# Shaping a nanobody against LYR motif-containing protein 2

The target, LYR motif-containing protein 2 from Coemansia: MTPTRANKGQPALSLQQFIQRGQVILMYRKYMRLTKQIPDKPSRREMREWIRGDFDRYRSESDPRRIEVLLAQASRQYKNMESGMFPIQ

The starting nanobody: QVQLQESGGGLVQPGGSLRLSCAASGFTVGDADMSWVRQAPGEGREWVSVITDIGGKTYYVDSVKGRFTIARDNVKNTLYLLMDSLKSDDTAVYYCAKGFVGGTLFVVQYWGQGTQVTVSS

Predicted complex (target, then binder):
């Protein structure tokens, strides 16, 4: 018996999806915290709107394998964004 | 899947010219905000130029205005930086970047590997 399987036949994929939703929420919060480094309020707002739009696609995905790929891509993109914010005028 | 590969760097004398190229795969350059960013020895990264996806608006840091031109070729899926009247202060590794413009900020999503430009007599 796996430690996460319910006796009523709940599949391990359902538990995996629950855990992955927590991981998506934590990644979203990490991105939102990144925006606090942006001193310009209009630019910070636009970046937050972009992040919300990007993460809405994660909410509609139910395949755990696809969510895993998306989380890995989000982690790489976070590192690039963290090191690559440039004020242009 | 997104890949950016720069080329065209090298050694050039002051007053010389270079054309940098950035071959893109995994997306269409015309559908993205794109940038050139440089890093001089011992310094942080400095944006050089940005071209937007809509309208093709171009932006340049003051130190390169009138000397550098950002351009793209959607058929070849390639971003260019045409550099004229090069100065020793232009010596740097030049990176191609894919990202987006939000307000007055360019935010990098993907970096290239960089190409060295050296301006020396």
């Amino acid at each position: 018996m796996t430690p996460t399987r319910a006796n009523k036949g709940q599949p391990a994929l359902s538990l995996q999806q629950f855990i992955q939703r927590g991981q998506v929420i934590l990644m979203y919060r990490k991105y939102m915290r990144l925006t606090k480094q942006i001193p310009d309020k209009p630019s910070r707002r636009e970046m937050r709107e972009w992040i919300r739009g990007d993460f809405d696609r994660y909410r509609s995905e139910s395949d755990p394998r696809r969510i895993e790929v998306l989380l890995a891509q989000a982690s790489r993109q976070y590192k690039n964004m963290e090191s690559g914010m440039f004020p242009i005028q | 899947q997104v890949q950016l590969q720069e080329s065209g760097g090298g050694l050039v004398q002051p007053g010389g010219s270079l054309r940098l190229s950035c071959a893109a795969s995994g997306f269409t350059v015309g559908d993205a905000d794109m940038s050139w960013v440089r890093q001089a020895p011992g310094e942080g990264r400095e944006w050089v130029s940005v071209i937007t996806d809509i309208g093709g608006k171009t932006y340049y840091v003051d130190s390169v205005k009138g000397r550098f031109t950002i351009a793209r070729d959607n058929v070849k899926n390639t971003l260019y930086l045409l550099m004229d009247s090069l100065k020793s202060d232009d010596t740097a590794v030049y990176y191609c970047a894919k990202g987006f413009v939000g307000g007055t900020l360019f935010v990098v999503q993907y970096w290239g590997q960089g190409t060295q430009v050296t301006v020396s007599s």

The site comprises target helices bearing Glu46, Met47, Trp50, Gln77 and Met81, and a short strand from Met85 to Pro87, followed by Ile88. The nanobody's CDR3 loop pairs with that strand through backbone hydrogen bonds, while its framework residues Val37, Arg45, Trp47 and Trp111 surround target Phe86. Numbering runs sequentially along each chain, following no antibody scheme.

Every structure and binding change here is computed rather than measured.

## CDR3 across the helices and strand

Does binding get better or worse with Phe100Tyr? Most likely neither, the model says, so the start remains the running best. Either ring rests against target Met47 and Trp50, and the added hydroxyl finds no partner.

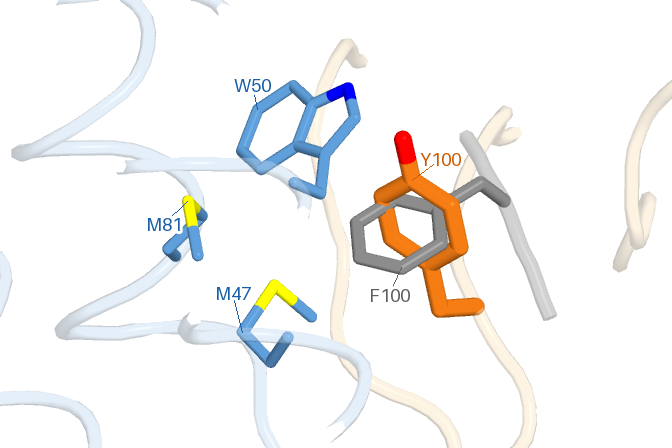
Phe100Tyr with target Met47, Trp50 and Met81, showing the old side chain in gray, the new in orange and the target in blue. The close-ups each come from a single predicted structure, whose polar contacts are dashed; some don't hold up in repeat predictions, and the text doesn't count them.

Where does Val107His + Gln109Val stand against the running best? Far behind in predicted binding. Binder Val107 ordinarily touches target Met47, Met81 and Met85, while Gln109 hydrogen-bonds to target Gln77. The mutant cannot be placed reliably, but a polar ring among methionines and the missing amide could each be costly.

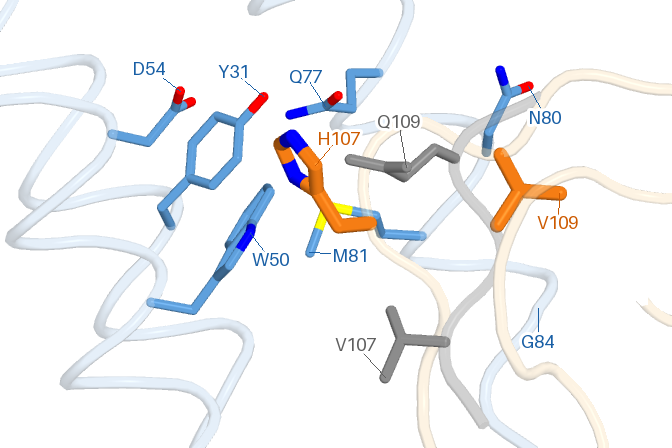
Val107His + Gln109Val laid onto the earlier pose, with target Trp50, Gln77 and Met81.

Could Phe106Met + Val108His boost affinity? No, predicted binding falls sharply, leaving no trustworthy pose. The original residues make backbone bonds to the target, Phe106 with Phe86 and Val108 with Met81 and Gly84. Different side chains may disturb that pairing.

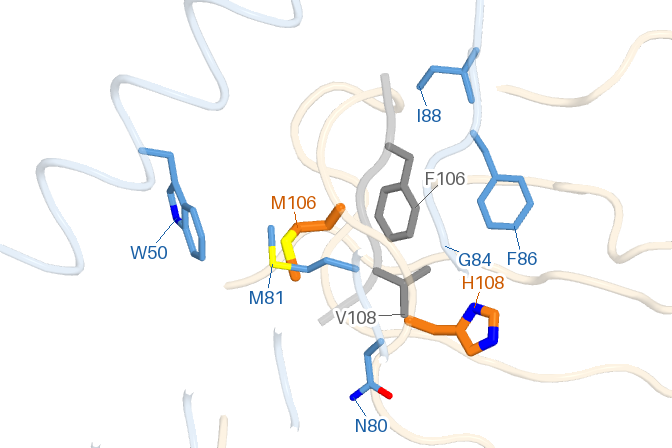
Phe106Met + Val108His laid onto the earlier pose, with target Met81, Gly84 and Phe86.

Should Val50Tyr + Thr104Met go forward? No, it seems to undermine modelled binding. Binder Val50, in CDR2, only grazes target Ile88, and Thr104 bonds through its backbone to target Ser43 and Ile88. Tyrosine might crowd this corner, though the mutant's pose is too uncertain to tell.

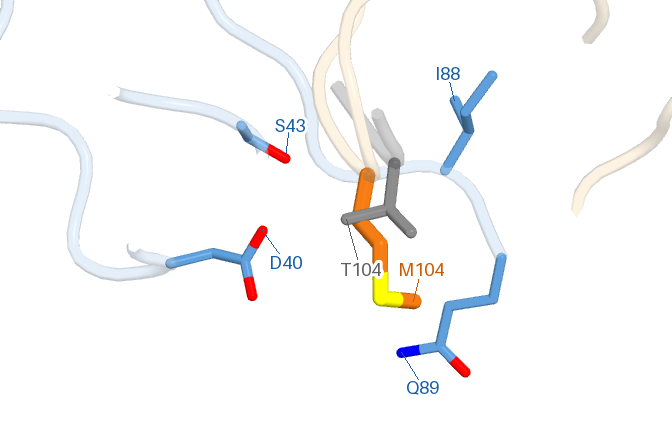
Thr104Met laid onto the earlier pose, with target Asp40, Ser43 and Ile88.

Does Gly102Phe + Val108Met tighten or loosen the modelled complex? It tightens it greatly and becomes the running best. Where glycine offers only a backbone bond to target Ser43, Phe102 lays a ring against target Ile38, Glu46 and Met47. Met108 keeps valine's contacts, and binder Arg45 gains hydrogen bonds to target Ser83. Newly buried nonpolar surface plausibly helps, though the two mutations are not separated.

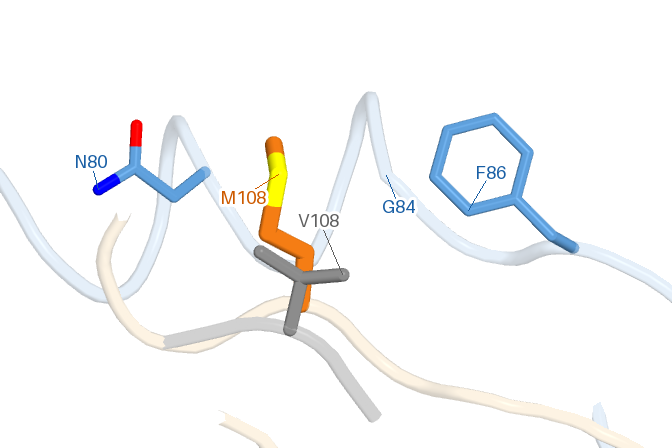
Val108Met with target Asn80, Gly84 and Phe86.

## The loop beside target Glu46 and Ile88

Is binding better or worse with Phe100Arg? Better, by prediction, and the mutation is kept. Arginine still lies against target Trp50 and adds a salt bridge to target Glu46, while binder Phe102 shifts from target Ile38 to Trp50. A long, positive side chain seems to suit this meeting of an aromatic ring and an acid.

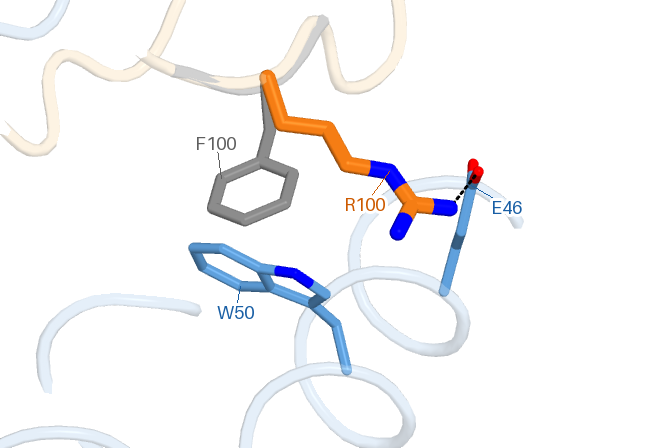
Phe100Arg with target Glu46 and Trp50.

Where does Thr104Lys stand? Level with the running best in the model, so threonine stays. Both residues hold target Ile88 backbone to backbone, a bond that needs no particular side chain.

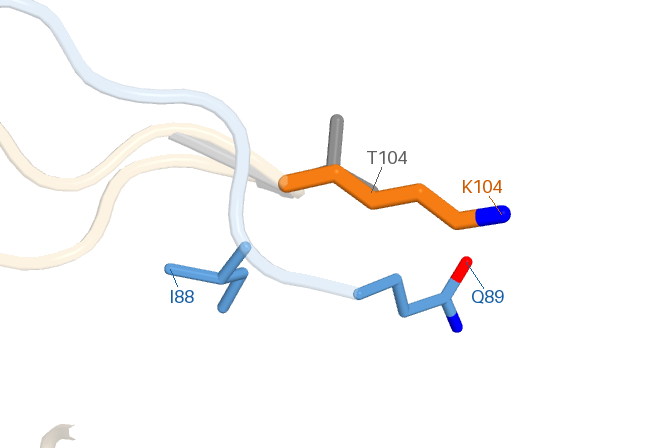
Thr104Lys with target Ile88 and Gln89.

Could Thr104Ser + Phe106Leu strengthen binding? No, it is predicted to weaken it greatly. Yet the backbone bonds to target Ile88 and Phe86 survive, and Leu106 adds packing against both. The contacts do not explain so large a loss.

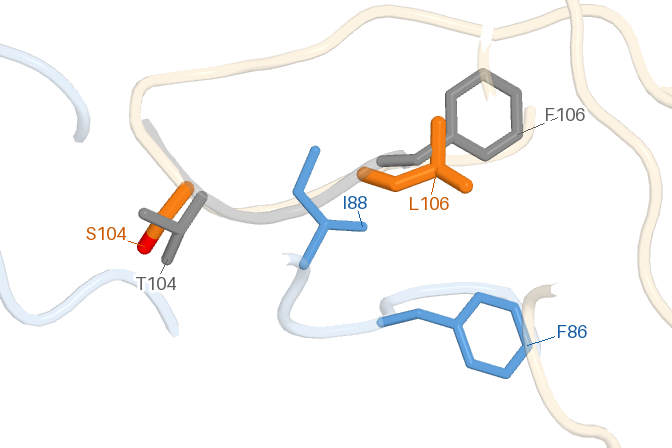
Thr104Ser + Phe106Leu with target Phe86 and Ile88.

Should Phe102Arg + Phe106Trp be carried forward? No, computed binding is far worse, and no dependable pose emerges. A charge replaces the ring that covers target Glu46, Met47 and Trp50, and a bulkier residue arrives opposite target Phe86. Either could be responsible.

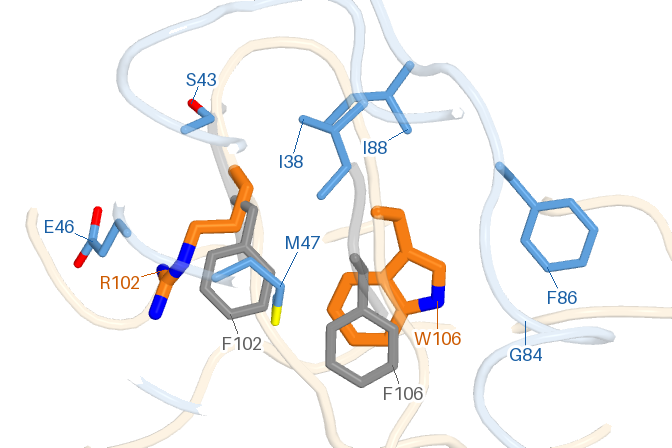
Phe102Arg + Phe106Trp with target Glu46, Met47 and Phe86.

Does Val101Tyr + Phe102Leu tighten or loosen the modelled complex? It loosens it. Tyr101 touches target Ile88 as valine does. Leu102 keeps target Glu46 and Met47 and gains Ser43, but no longer reaches Trp50. Losing that contact between rings may matter, although the tyrosine could share the blame.

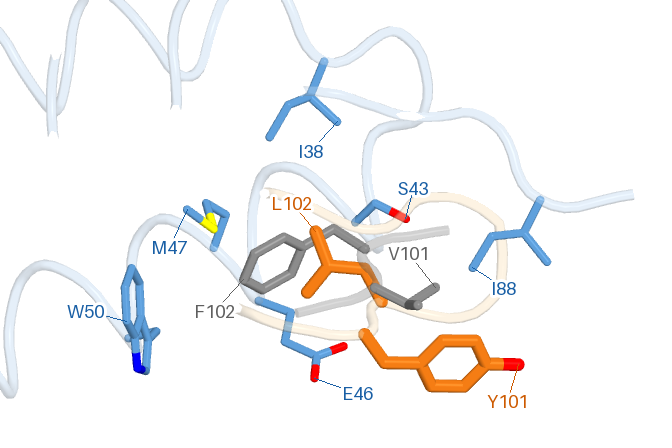
Val101Tyr + Phe102Leu with target Glu46, Met47, Trp50 and Ile88.

## Along the target strand and its flanks

Does binding improve or worsen with Thr104Phe + Tyr110Phe? Most likely neither, by prediction, and the running best stands. Phe104 retains the backbone bond to target Ile88 without adding packing. Phe110 touches target Arg76 as well as Gln77, to no evident benefit.

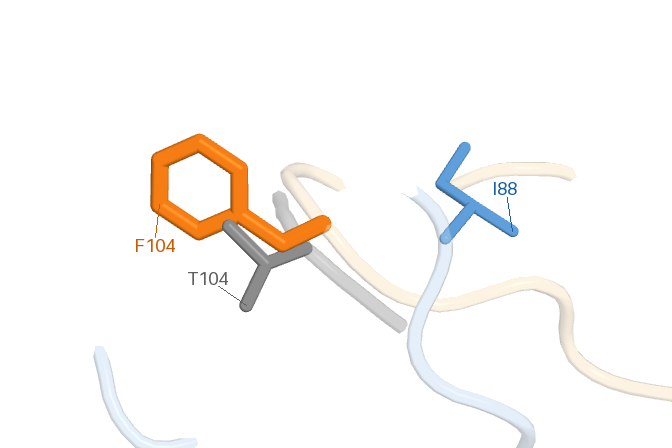
Thr104Phe with target Ile88.

Where does Thr104Tyr + Met108Glu rank? Behind the running best in predicted binding. The backbone pairing holds and Tyr104 reaches target Gln89, but binder Arg45 loses its bonds to target Ser83. Since position 104 has already accepted a ring, the likelier cost is a carboxylate against target Gly84 and Phe86, which do little to offset a charge.

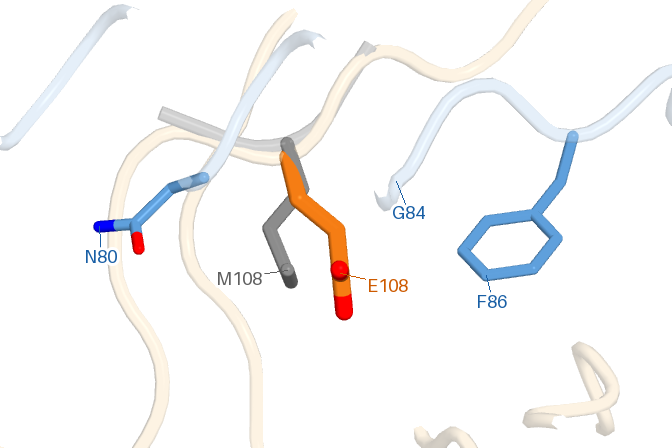
Met108Glu with target Asn80, Gly84 and Phe86.

Could Leu105Tyr + Met108Val boost affinity? Yes, predicted binding improves, making this the running best. Leu105 touches target Ile38 and Pro87, and the broader tyrosine adds Pro39 and Phe86. Binder residues 102 to 104 gain backbone bonds to target Ser43 and Glu46, although the Arg100 salt bridge and the Arg45 hydrogen bonds disappear. Aromatic rings sit well against proline, and the restored Val108 keeps methionine's contacts, so tyrosine is the plausible but unproven contributor.

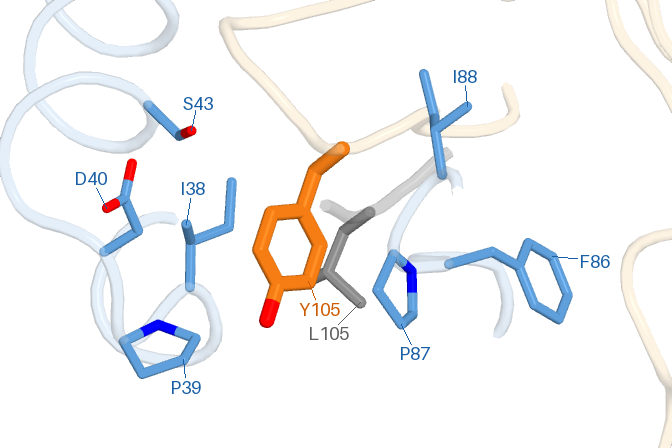
Leu105Tyr with target Ile38, Pro39, Phe86 and Pro87.

Should Val50Ile go forward? It is optional, since modelled binding seems unaffected, and valine stays. Binder Val50 now rests against target Ile88, and isoleucine's extra carbon reaches no further partner.

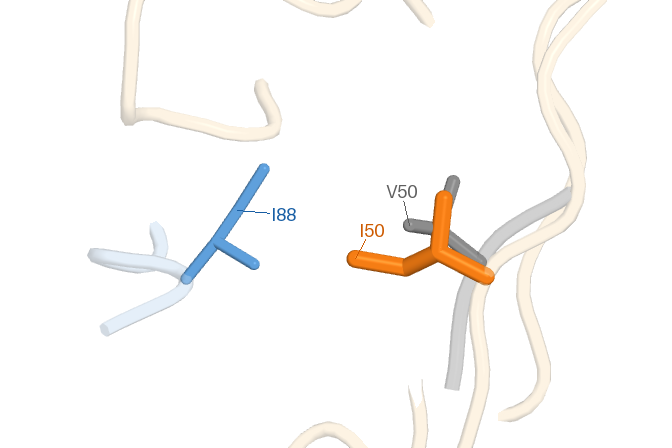
Val50Ile with target Ile88.

## Around target Trp50, Gln77 and Phe86

Does Gln109Leu tighten or loosen the modelled complex? Neither, so glutamine remains. Leucine gives up the hydrogen bond to target Gln77, keeps the backbone bond to Asn80 and gains contact with Trp50. Added packing may offset the lost polar bond.

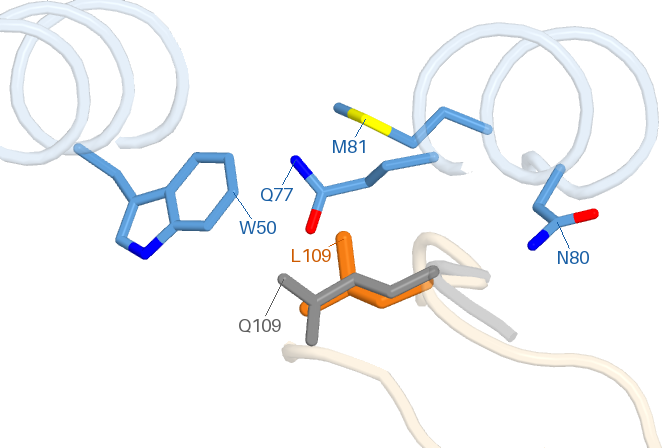
Gln109Leu with target Trp50, Gln77, Asn80 and Met81.

Is binding better or worse with Phe102Tyr? About the same, the model suggests, and phenylalanine stays. Both rings cover target Glu46, Met47 and Trp50 and keep the backbone bond to Ser43, so the hydroxyl appears to matter little.

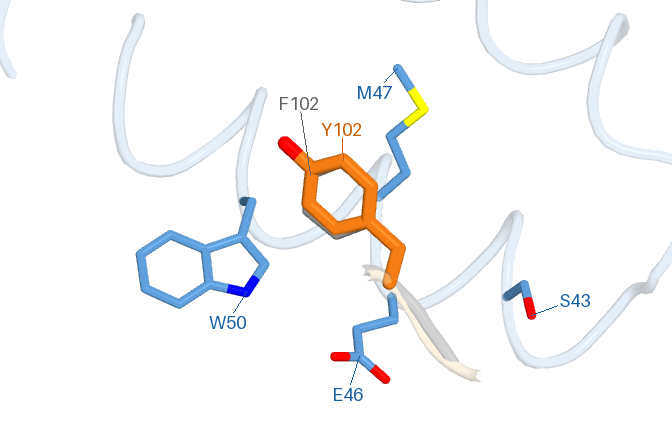
Phe102Tyr with target Ser43, Glu46, Met47 and Trp50.

Where does Phe106Met + Tyr110His stand? Level in predicted binding, and it is not adopted. Met106 preserves the backbone bond to target Phe86 and the packing against Ile88, while either residue at 110 only skims the target. This tolerance points to histidine as the problem in Phe106Met + Val108His, although the surrounding loop has since changed.

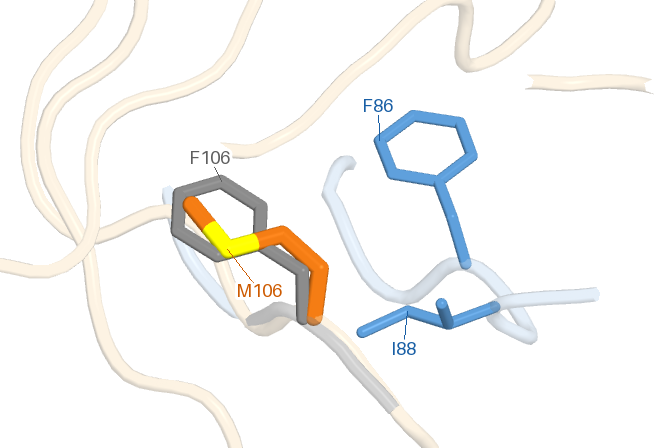
Phe106Met with target Phe86 and Ile88.

Could Phe102His + Val108Tyr strengthen binding? No, it is expected to weaken it greatly. Both positions keep their partners, but binder Val37 and Trp111 lose target Phe86, and binder Val50 loses target Ile88. The large tyrosine may wedge the framework away, and the more polar histidine may suit the helix less well.

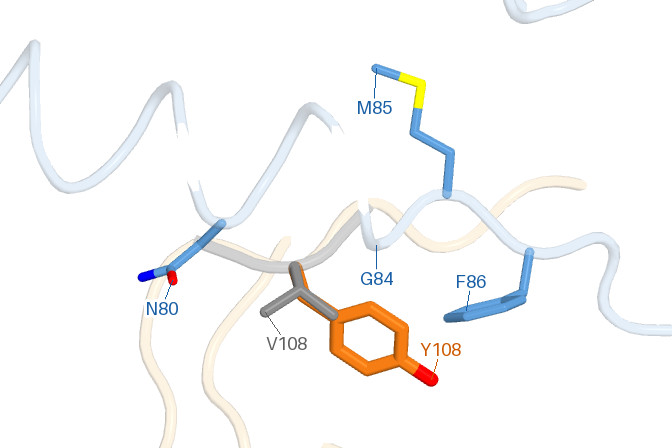
Val108Tyr with target Asn80, Gly84, Met85 and Phe86.

## The whole interface

The best design overall carries Phe100Arg + Gly102Phe + Leu105Tyr, with position 108 back at valine. It is predicted to bind far better than the start, with a confidently modelled interface.

Its sequence: QVQLQESGGGLVQPGGSLRLSCAASGFTVGDADMSWVRQAPGEGREWVSVITDIGGKTYYVDSVKGRFTIARDNVKNTLYLLMDSLKSDDTAVYYCAKGRVFGTYFVVQYWGQGTQVTVSS

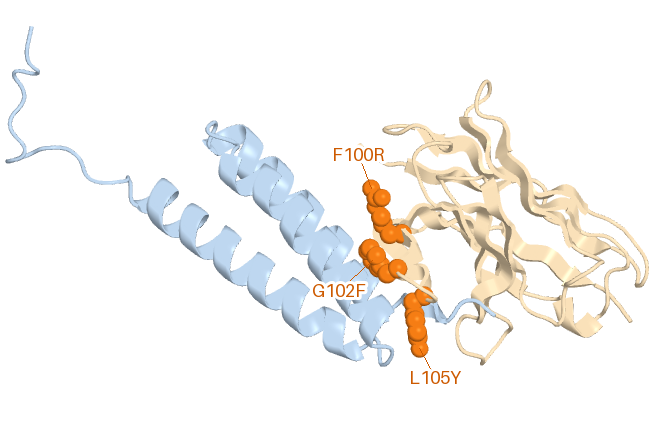
The final complex, with the target pale blue, the binder pale orange and side chains that differ from the start as orange spheres.

What, then, does this target want? The predictions favor a CDR3 whose backbone at 104, 106 and 108 pairs with the target, while framework and CDR2 side chains enclose target Phe86 and Ile88. They favor arginine at binder position 100 beside target Trp50, phenylalanine or tyrosine at 102 against the same helix, and probably tyrosine at 105 against target Pro39 and Pro87. Nonpolar residues suit the next stretch, with valine at 107 and valine or methionine at 108.

There is some freedom at binder positions 104, 109 and 110, and methionine can serve at 106. The predictions discourage histidine at 107; histidine, glutamate or tyrosine at 108; arginine, leucine or histidine at 102; and leucine or tryptophan at 106. Each of those warnings comes from a double mutant, so the blame on any single residue remains an inference.